Engineer: The target is an anti-sigma factor antagonist from Chloroflexota.

Target sequence: MALTTRTVGNVTVLELTGRFDAHMAPALLEWYGKLRTAQVVVNLAGVNFIDSSALAALTGGMKRCRQQKGDLKLCALQQPVQVIFELTRMNRAFEIFPSETEAIASFTH

Starting minibinder: MKEEMKKILSESIKEFRKMKKKTKNEDVKKRISGVIGLLKLVRDNGDLLSKFTLDDIREMTENMKRIVKLLMKQ

Modelled complex:
Amino acid sequence: MALTTRTVGNVTVLELTGRFDAHMAPALLEWYGKLRTAQVVVNLAGVNFIDSSALAALTGGMKRCRQQKGDLKLCALQQPVQVIFELTRMNRAFEIFPSETEAIASFTH
Amino acid sequence: MKEEMKKILSESIKEFRKMKKKTKNEDVKKRISGVIGLLKLVRDNGDLLSKFTLDDIREMTENMKRIVKLLMKQ
């Protein structure tokens, strides 16, 4: 499981790869603590598994960003991950985009 | 409608706590803890809860119960 951080303008992009479960959640929470921006895109293109602990960690980050007048948006969900969002109805809670480019563009009008 | 959604979430959390106590598998316990944590986040954040319908909450809790029950049979 790997985390990669990039910046595109005022948007921070977090790339995750591998299995996103409870083992990853502490690392993600630490990553949130180092954030200096409130506009975040989490790129899930490399993620093949997600569980409820991971969803909770993403939700916590979203809440943090929204409290700072930003948002945490998701992109590039693989089908097994998309199914989990649909089953848990967490697709209601997040803005989800097919690509990173579209997710980044959503922060500008 | 928010009060009914919170009631369903609270009742489900109690049920998952009972399931957590019944299993001796530490990996399953951690997975149930993740479910409880997610349900609490949804219940306790009004802005987040507003994104769900009552039917969404019922389906979410039912689907999660099915998954946990399958995990406990292993």

All structures and outcomes here are computed rather than measured.

The first mutant is N45->D, at a binder loop residue that hydrogen-bonds to target K63. Does it bind better or worse?

Analyst: Better, by prediction, and it becomes the working design. D45 forms a salt bridge with target K63, suggesting that this lysine prefers a charged partner to a neutral amide.

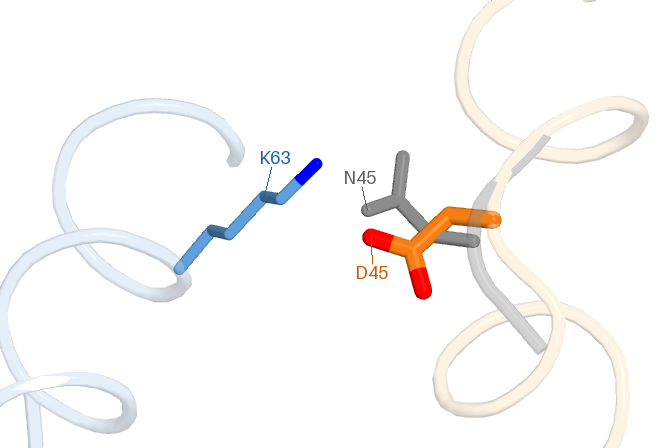
N45->D beside target K63, with the old side chain gray, the new orange and the target's residues blue. Dashes in these pictures mark polar contacts in a single prediction; only those that persist from model to model count as bonds in the text.

Engineer: Would N25->S, V42->I, L48->I and E59->K tighten or loosen the grip? N25 has no steady contact, V42 grazes target M90, L48 meets target A93, and E59 lies against target R89.

Analyst: Loosen it greatly, the prediction says. I48 shifts to target M62, and K59 puts positive charge beside target R89. Repulsion is a plausible cause, though no edit is isolated.

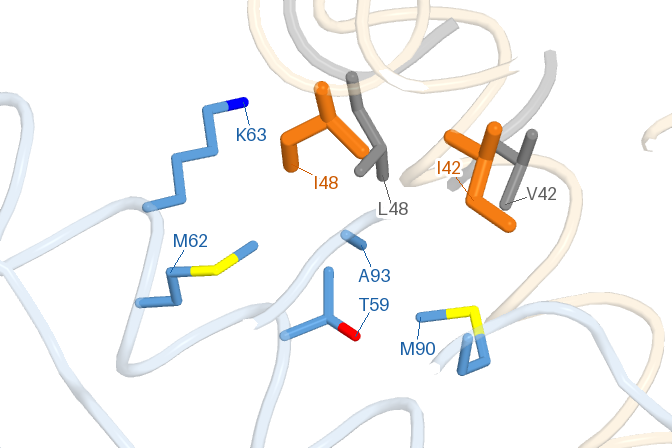
L48->I and V42->I with target T59, M62, K63, M90 and A93.

Engineer: Does E11->K, in helix 1 away from the interface, reduce affinity?

Analyst: No, predicted affinity seems steady. K11 also has no lasting contact, so the working design stays.

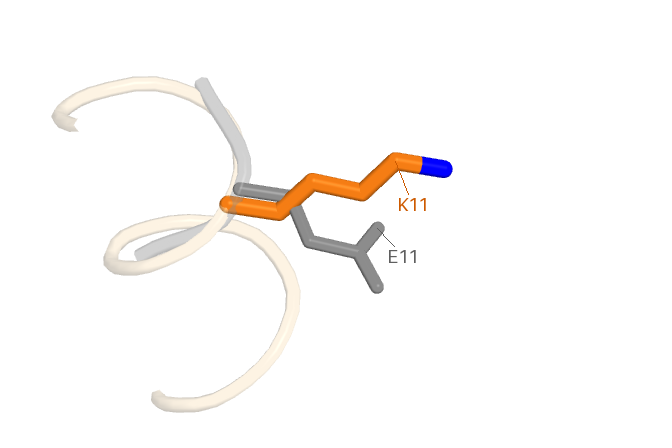
E11->K, with no target residue close enough to draw.

Engineer: Should R31->E with V42->I bind worse? R31 sits near the like charge of target R19, and V42 brushes target M90.

Analyst: No, about the same in the prediction, so neither is kept. E31 hydrogen-bonds to target S52 but approaches negative target D51, effects that may cancel. I42 still only brushes the target.

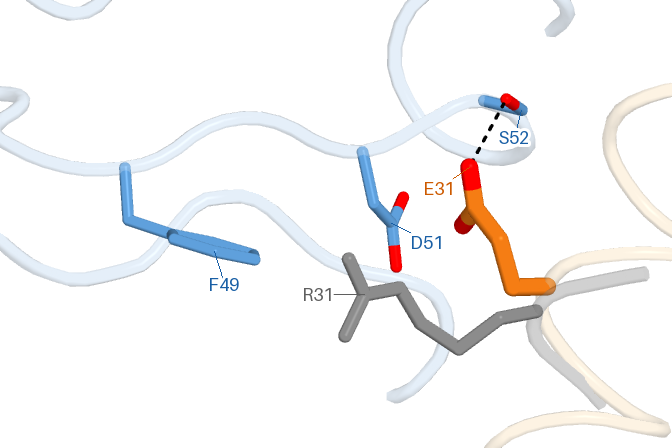
R31->E with target F49, D51 and S52.

Engineer: Do L41->P, F52->G, E59->Y and R66->A make a weaker binder? L41 rests on target A56 and T59, F52 on target R89, M90 and R92, and E59 on target R89. Binder R66 has no steady partner.

Analyst: Yes, far weaker by prediction, with no reliable placement. Proline could disrupt helix 2, and glycine removes a well-connected aromatic ring.

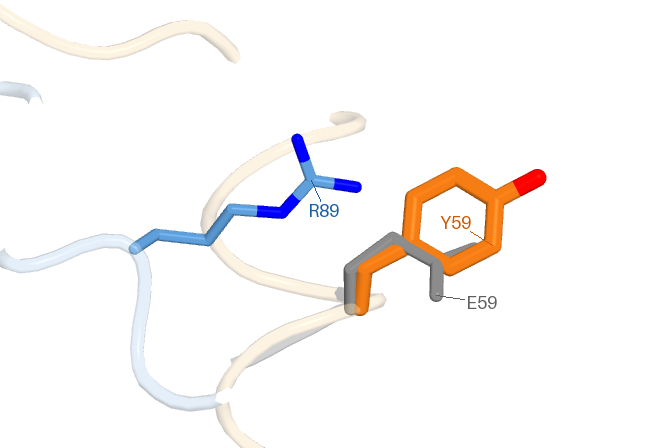
E59->Y overlaid on the working design's pose, beside target R89.

Engineer: After K30->E, R31->K, D45->T and K51->N, does binding go down? K30 grazes target S53, D45 pairs with target K63, and R31 and K51 neighbor target R19 and R66, respectively.

Analyst: Yes, predicted binding falls sharply. E30 reaches target A22 and N51 hydrogen-bonds to the backbone of target A93, but T45 cannot keep the salt bridge. That loss probably contributes.

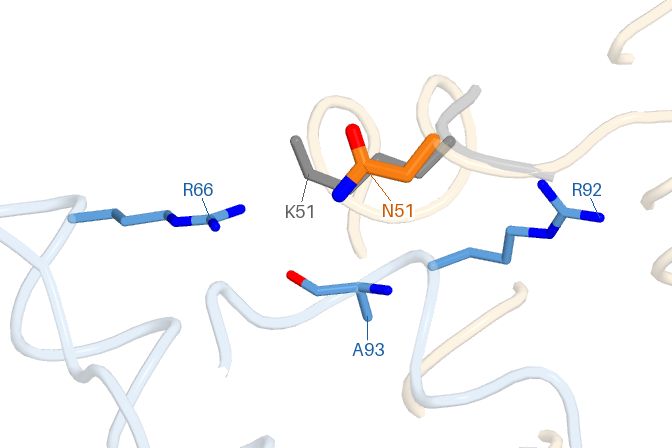
K51->N with target R66, R92 and A93.

Engineer: Is S12->A, at a helix 1 position without steady target contact, better or worse?

Analyst: Neither, the prediction is about the same. A12 also stays clear of the target and isn't kept.

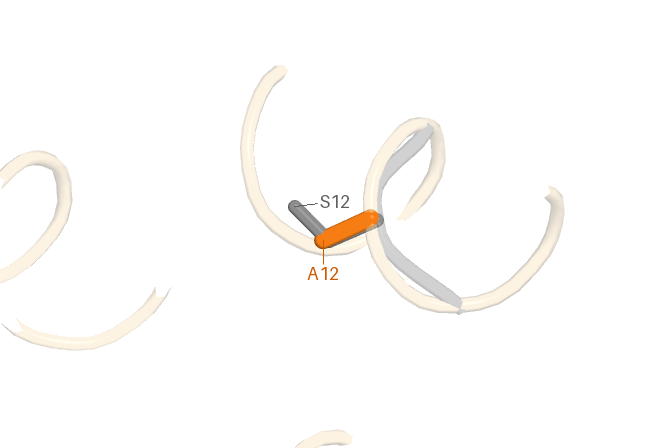
S12->A, with no target residue in drawing range.

Engineer: Would K30->E, K51->R, F52->L and N63->E tighten or loosen the grip? K30 skims target S53, K51 neighbors target R66, F52 covers target R89, M90 and R92, and N63 hydrogen-bonds to target L87's backbone.

Analyst: Loosen it greatly, by prediction, leaving no trustworthy pose. Leucine lacks the ring's broad face, and glutamate lacks asparagine's side-chain hydrogen-bond donor. Either could matter.

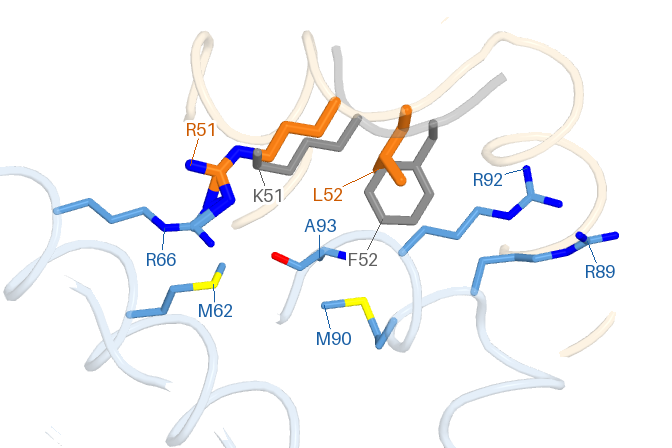
K51->R and F52->L with target M62, R66, R89, M90, R92 and A93.

Engineer: Do F52->D and D56->Y reduce affinity? F52 sits against target R89, M90 and R92, and helix 4's D56 forms salt bridges with both arginines.

Analyst: Yes, predicted affinity plunges and placement is uncertain. Moving the acid to position 52 apparently cannot replace the original arrangement of ring and charge.

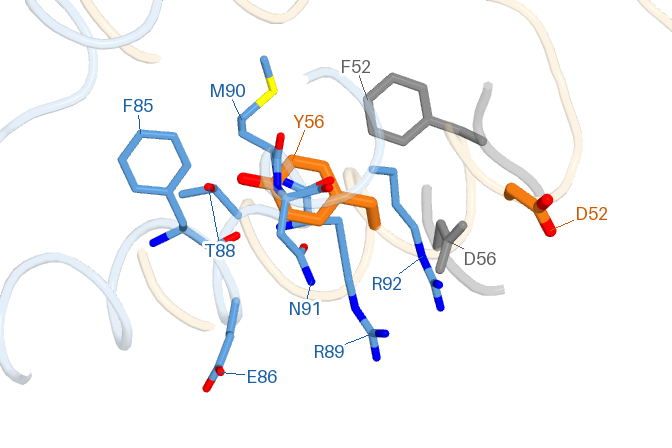
D56->Y and F52->D overlaid on the working design's pose, with target F85, E86 and T88 through R92.

Engineer: Should R31->M, L41->Q, D56->Y and M60->Y bind worse? R31 is near target R19, L41 touches target A56 and T59, D56 bridges target R89 and R92, and M60 meets target T88 and R89.

Analyst: Yes, far worse as modelled, without a dependable pose. Losing D56's charge and making L41 polar are both plausible causes.

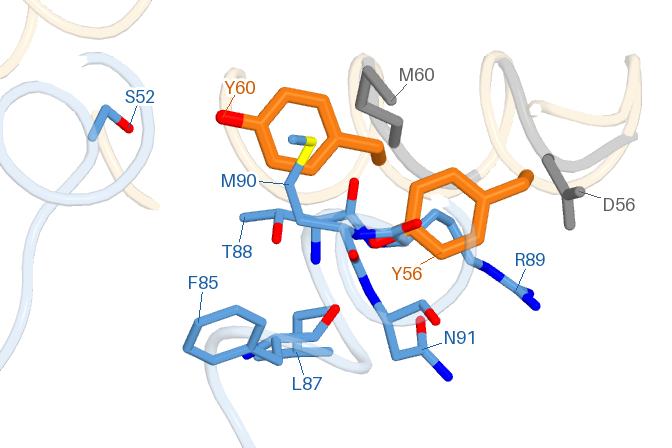
D56->Y and M60->Y overlaid on the working design's pose, with target S52, F85 and L87 through N91.

Engineer: Do V35->A, F52->W, E59->H and N63->Q weaken it? V35 touches target S52, F52 and E59 share target R89, and N63 bonds to target L87's backbone.

Analyst: Yes, it is predicted to be much weaker, with no settled position. Tryptophan may be too bulky here, but the other edits cloud that inference.

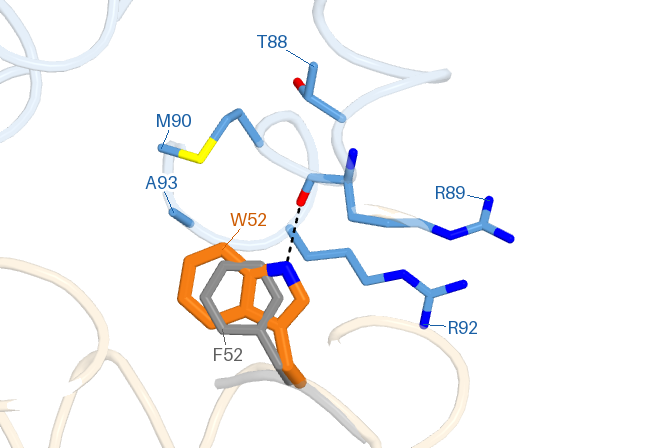
F52->W with target T88, R89, M90, R92 and A93.

Engineer: After K30->L, L38->Y, K51->V and D56->E, does binding fall? K30 grazes target S53, L38 nestles against target L55, A56 and M90, K51 neighbors target R66, and D56 pairs with target R89 and R92.

Analyst: Yes, steeply in the prediction, and no convincing pose emerges. Tyrosine could crowd the hydrophobic patch, while the longer acid could misalign the salt bridges.

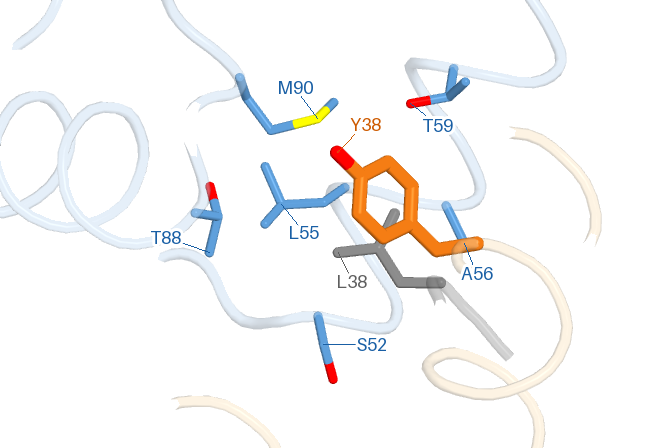
L38->Y with target S52, L55, A56, T59, T88 and M90.

Engineer: Is R31->E, V42->I, M60->Q and M64->F better or worse? R31 neighbors target R19, V42 brushes target M90, both methionines touch target T88, and M60 also reaches target R89.

Analyst: Better, by prediction, and all four enter the working design. Q60 hydrogen-bonds to target T88's backbone, F64 lies against that threonine, and binder E31 and V35 hydrogen-bond to target S52. The first two edits changed little as a pair, so the helix 4 edits probably matter, perhaps in combination with them.

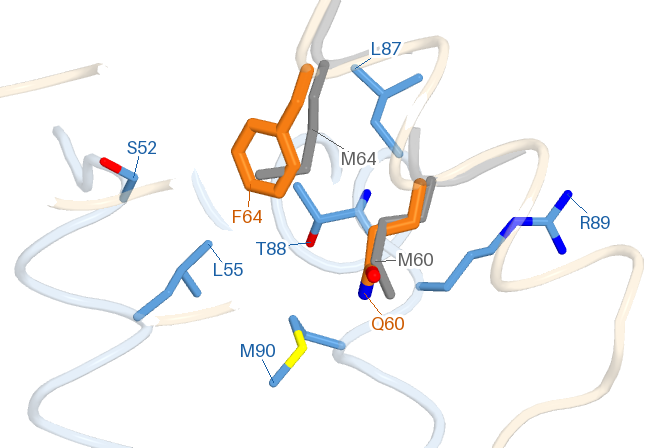
M60->Q and M64->F with target S52, L55, L87, T88, R89 and M90.

Engineer: Would G37->K and L48->I tighten or loosen the grip? G37 in helix 2 has no steady contact, and L48 in helix 3 touches target A93.

Analyst: Tighten it, the prediction says, and both are carried forward. K37 reaches target A56, and I48 meets target M62. Lysine also suits a helix better than glycine, though neither edit can be credited alone.

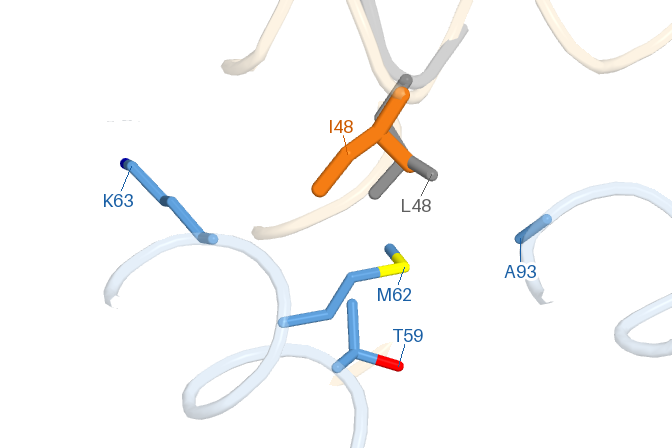
L48->I with target T59, M62, K63 and A93.

Engineer: Do E31->D, I48->V, F52->L and D56->E reduce affinity? E31 bonds to target S52, I48 touches target M62, and F52 and D56 both engage target R89 and R92.

Analyst: Yes, predicted affinity drops greatly, with no secure placement. These look conservative, but each alters reach or shape, which may spoil a close fit.

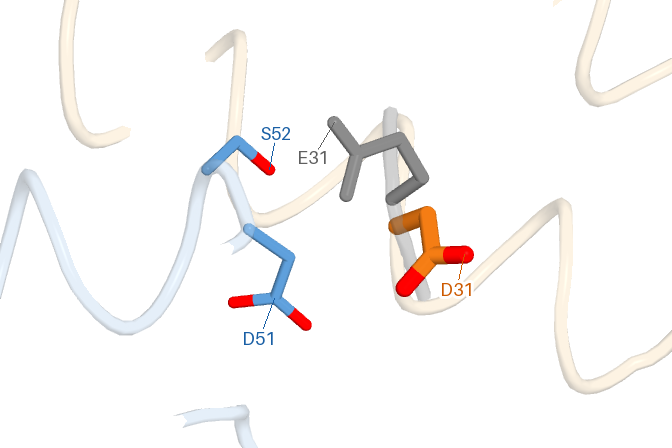
E31->D overlaid on the working design's pose, with target D51 and S52.

Engineer: Should G34->T, F52->L, D55->N and E59->P bind worse? G34 skims target S52, S53 and A56, F52 and E59 contact target R89, and D55 has no steady partner.

Analyst: Yes, far worse by prediction, and the pose is unresolved. Threonine may crowd glycine's spot, proline may distort helix 4, and the ring is again missing.

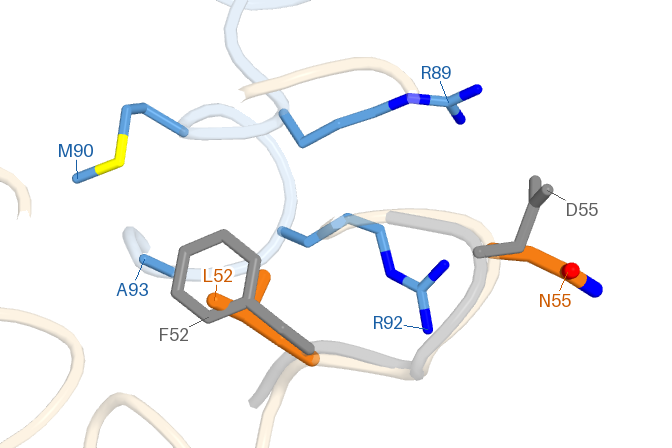
F52->L and D55->N with target R89, M90, R92 and A93.

Engineer: Do K24->T and T53->S, at loop positions without steady target contacts, make it weaker?

Analyst: No, predicted binding is essentially unchanged. Neither replacement engages the target, and neither is kept.

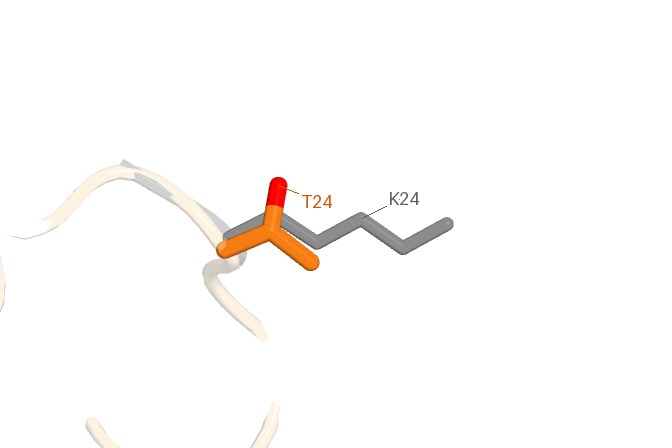
K24->T, with no target residue near enough to show.

Engineer: After I48->W, replacing the residue against target M62, does binding go down?

Analyst: Yes, a long way in the prediction. W48 touches target T59, M62, M90, A93 and F94, but binder E31 and V35 lose some contact with target S52. The bulky ring may lever helix 2 out of position.

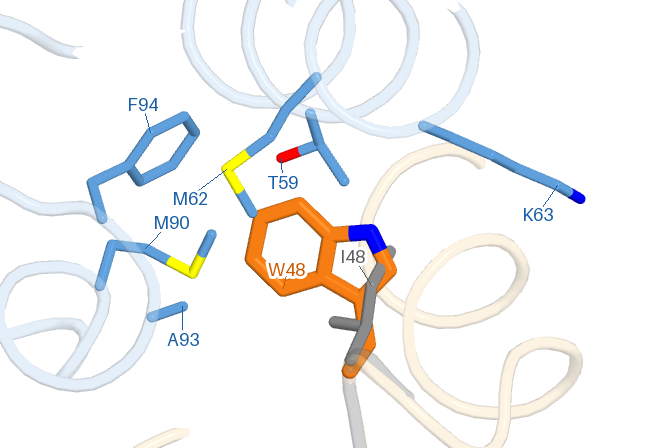
I48->W with target T59, M62, K63, M90, A93 and F94.

Engineer: Is D56->E with Q60->Y better or worse? D56 bridges target R89 and R92, and Q60 bonds to target T88's backbone.

Analyst: Far worse, by prediction, with no credible pose. The longer acid may misplace its charge, and tyrosine may not fit where glutamine bonded.

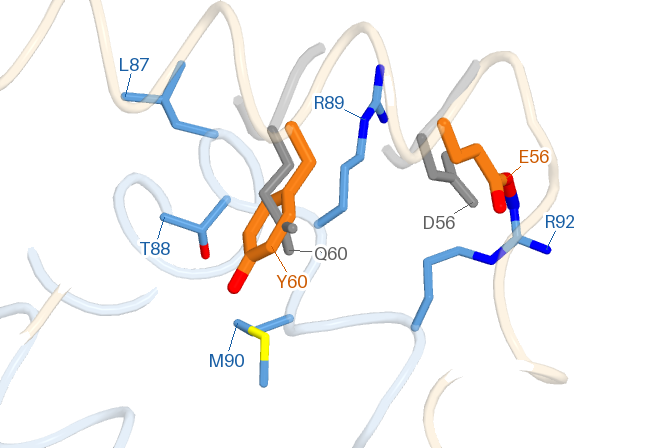
Q60->Y and D56->E with target L87, T88, R89, M90 and R92.

Engineer: Which design comes out best overall?

Analyst: The one carrying R31->E, G37->K, V42->I, N45->D, L48->I, M60->Q and M64->F, predicted to bind far better than the start: MKEEMKKILSESIKEFRKMKKKTKNEDVKKEISGVIKLLKLIRDDGDILSKFTLDDIREQTENFKRIVKLLMKQ

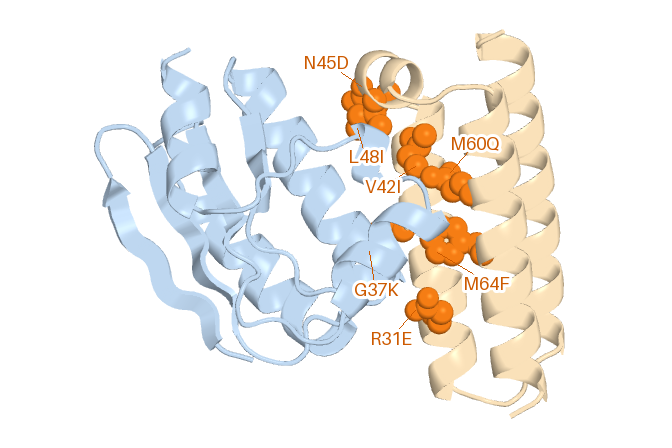
The final complex, with the target pale blue, the binder pale orange and side chains that differ from the start as orange spheres.

Engineer: What does this target want from a binder?

Analyst: The predictions favor aspartates at binder position 45, facing target K63, and 56, facing target R89 and R92. They favor phenylalanine at 52 against those arginines and target M90, leucines at 38 and 41 around target A56 and T59, and a modest aliphatic side chain at 48 beside target M62. The best design also has amides at 60 and 63 bonding to the backbone of target T88 and L87, F64 against target T88, K37 against target A56, and E31 and V35 at target S52.

The predictions argue against tryptophan at 48 and, less directly, helix prolines, positive charge at 59 and replacing F52 or D56. Only the edits D45 and W48 isolate an interface position's effect, so the other preferences are more tentative.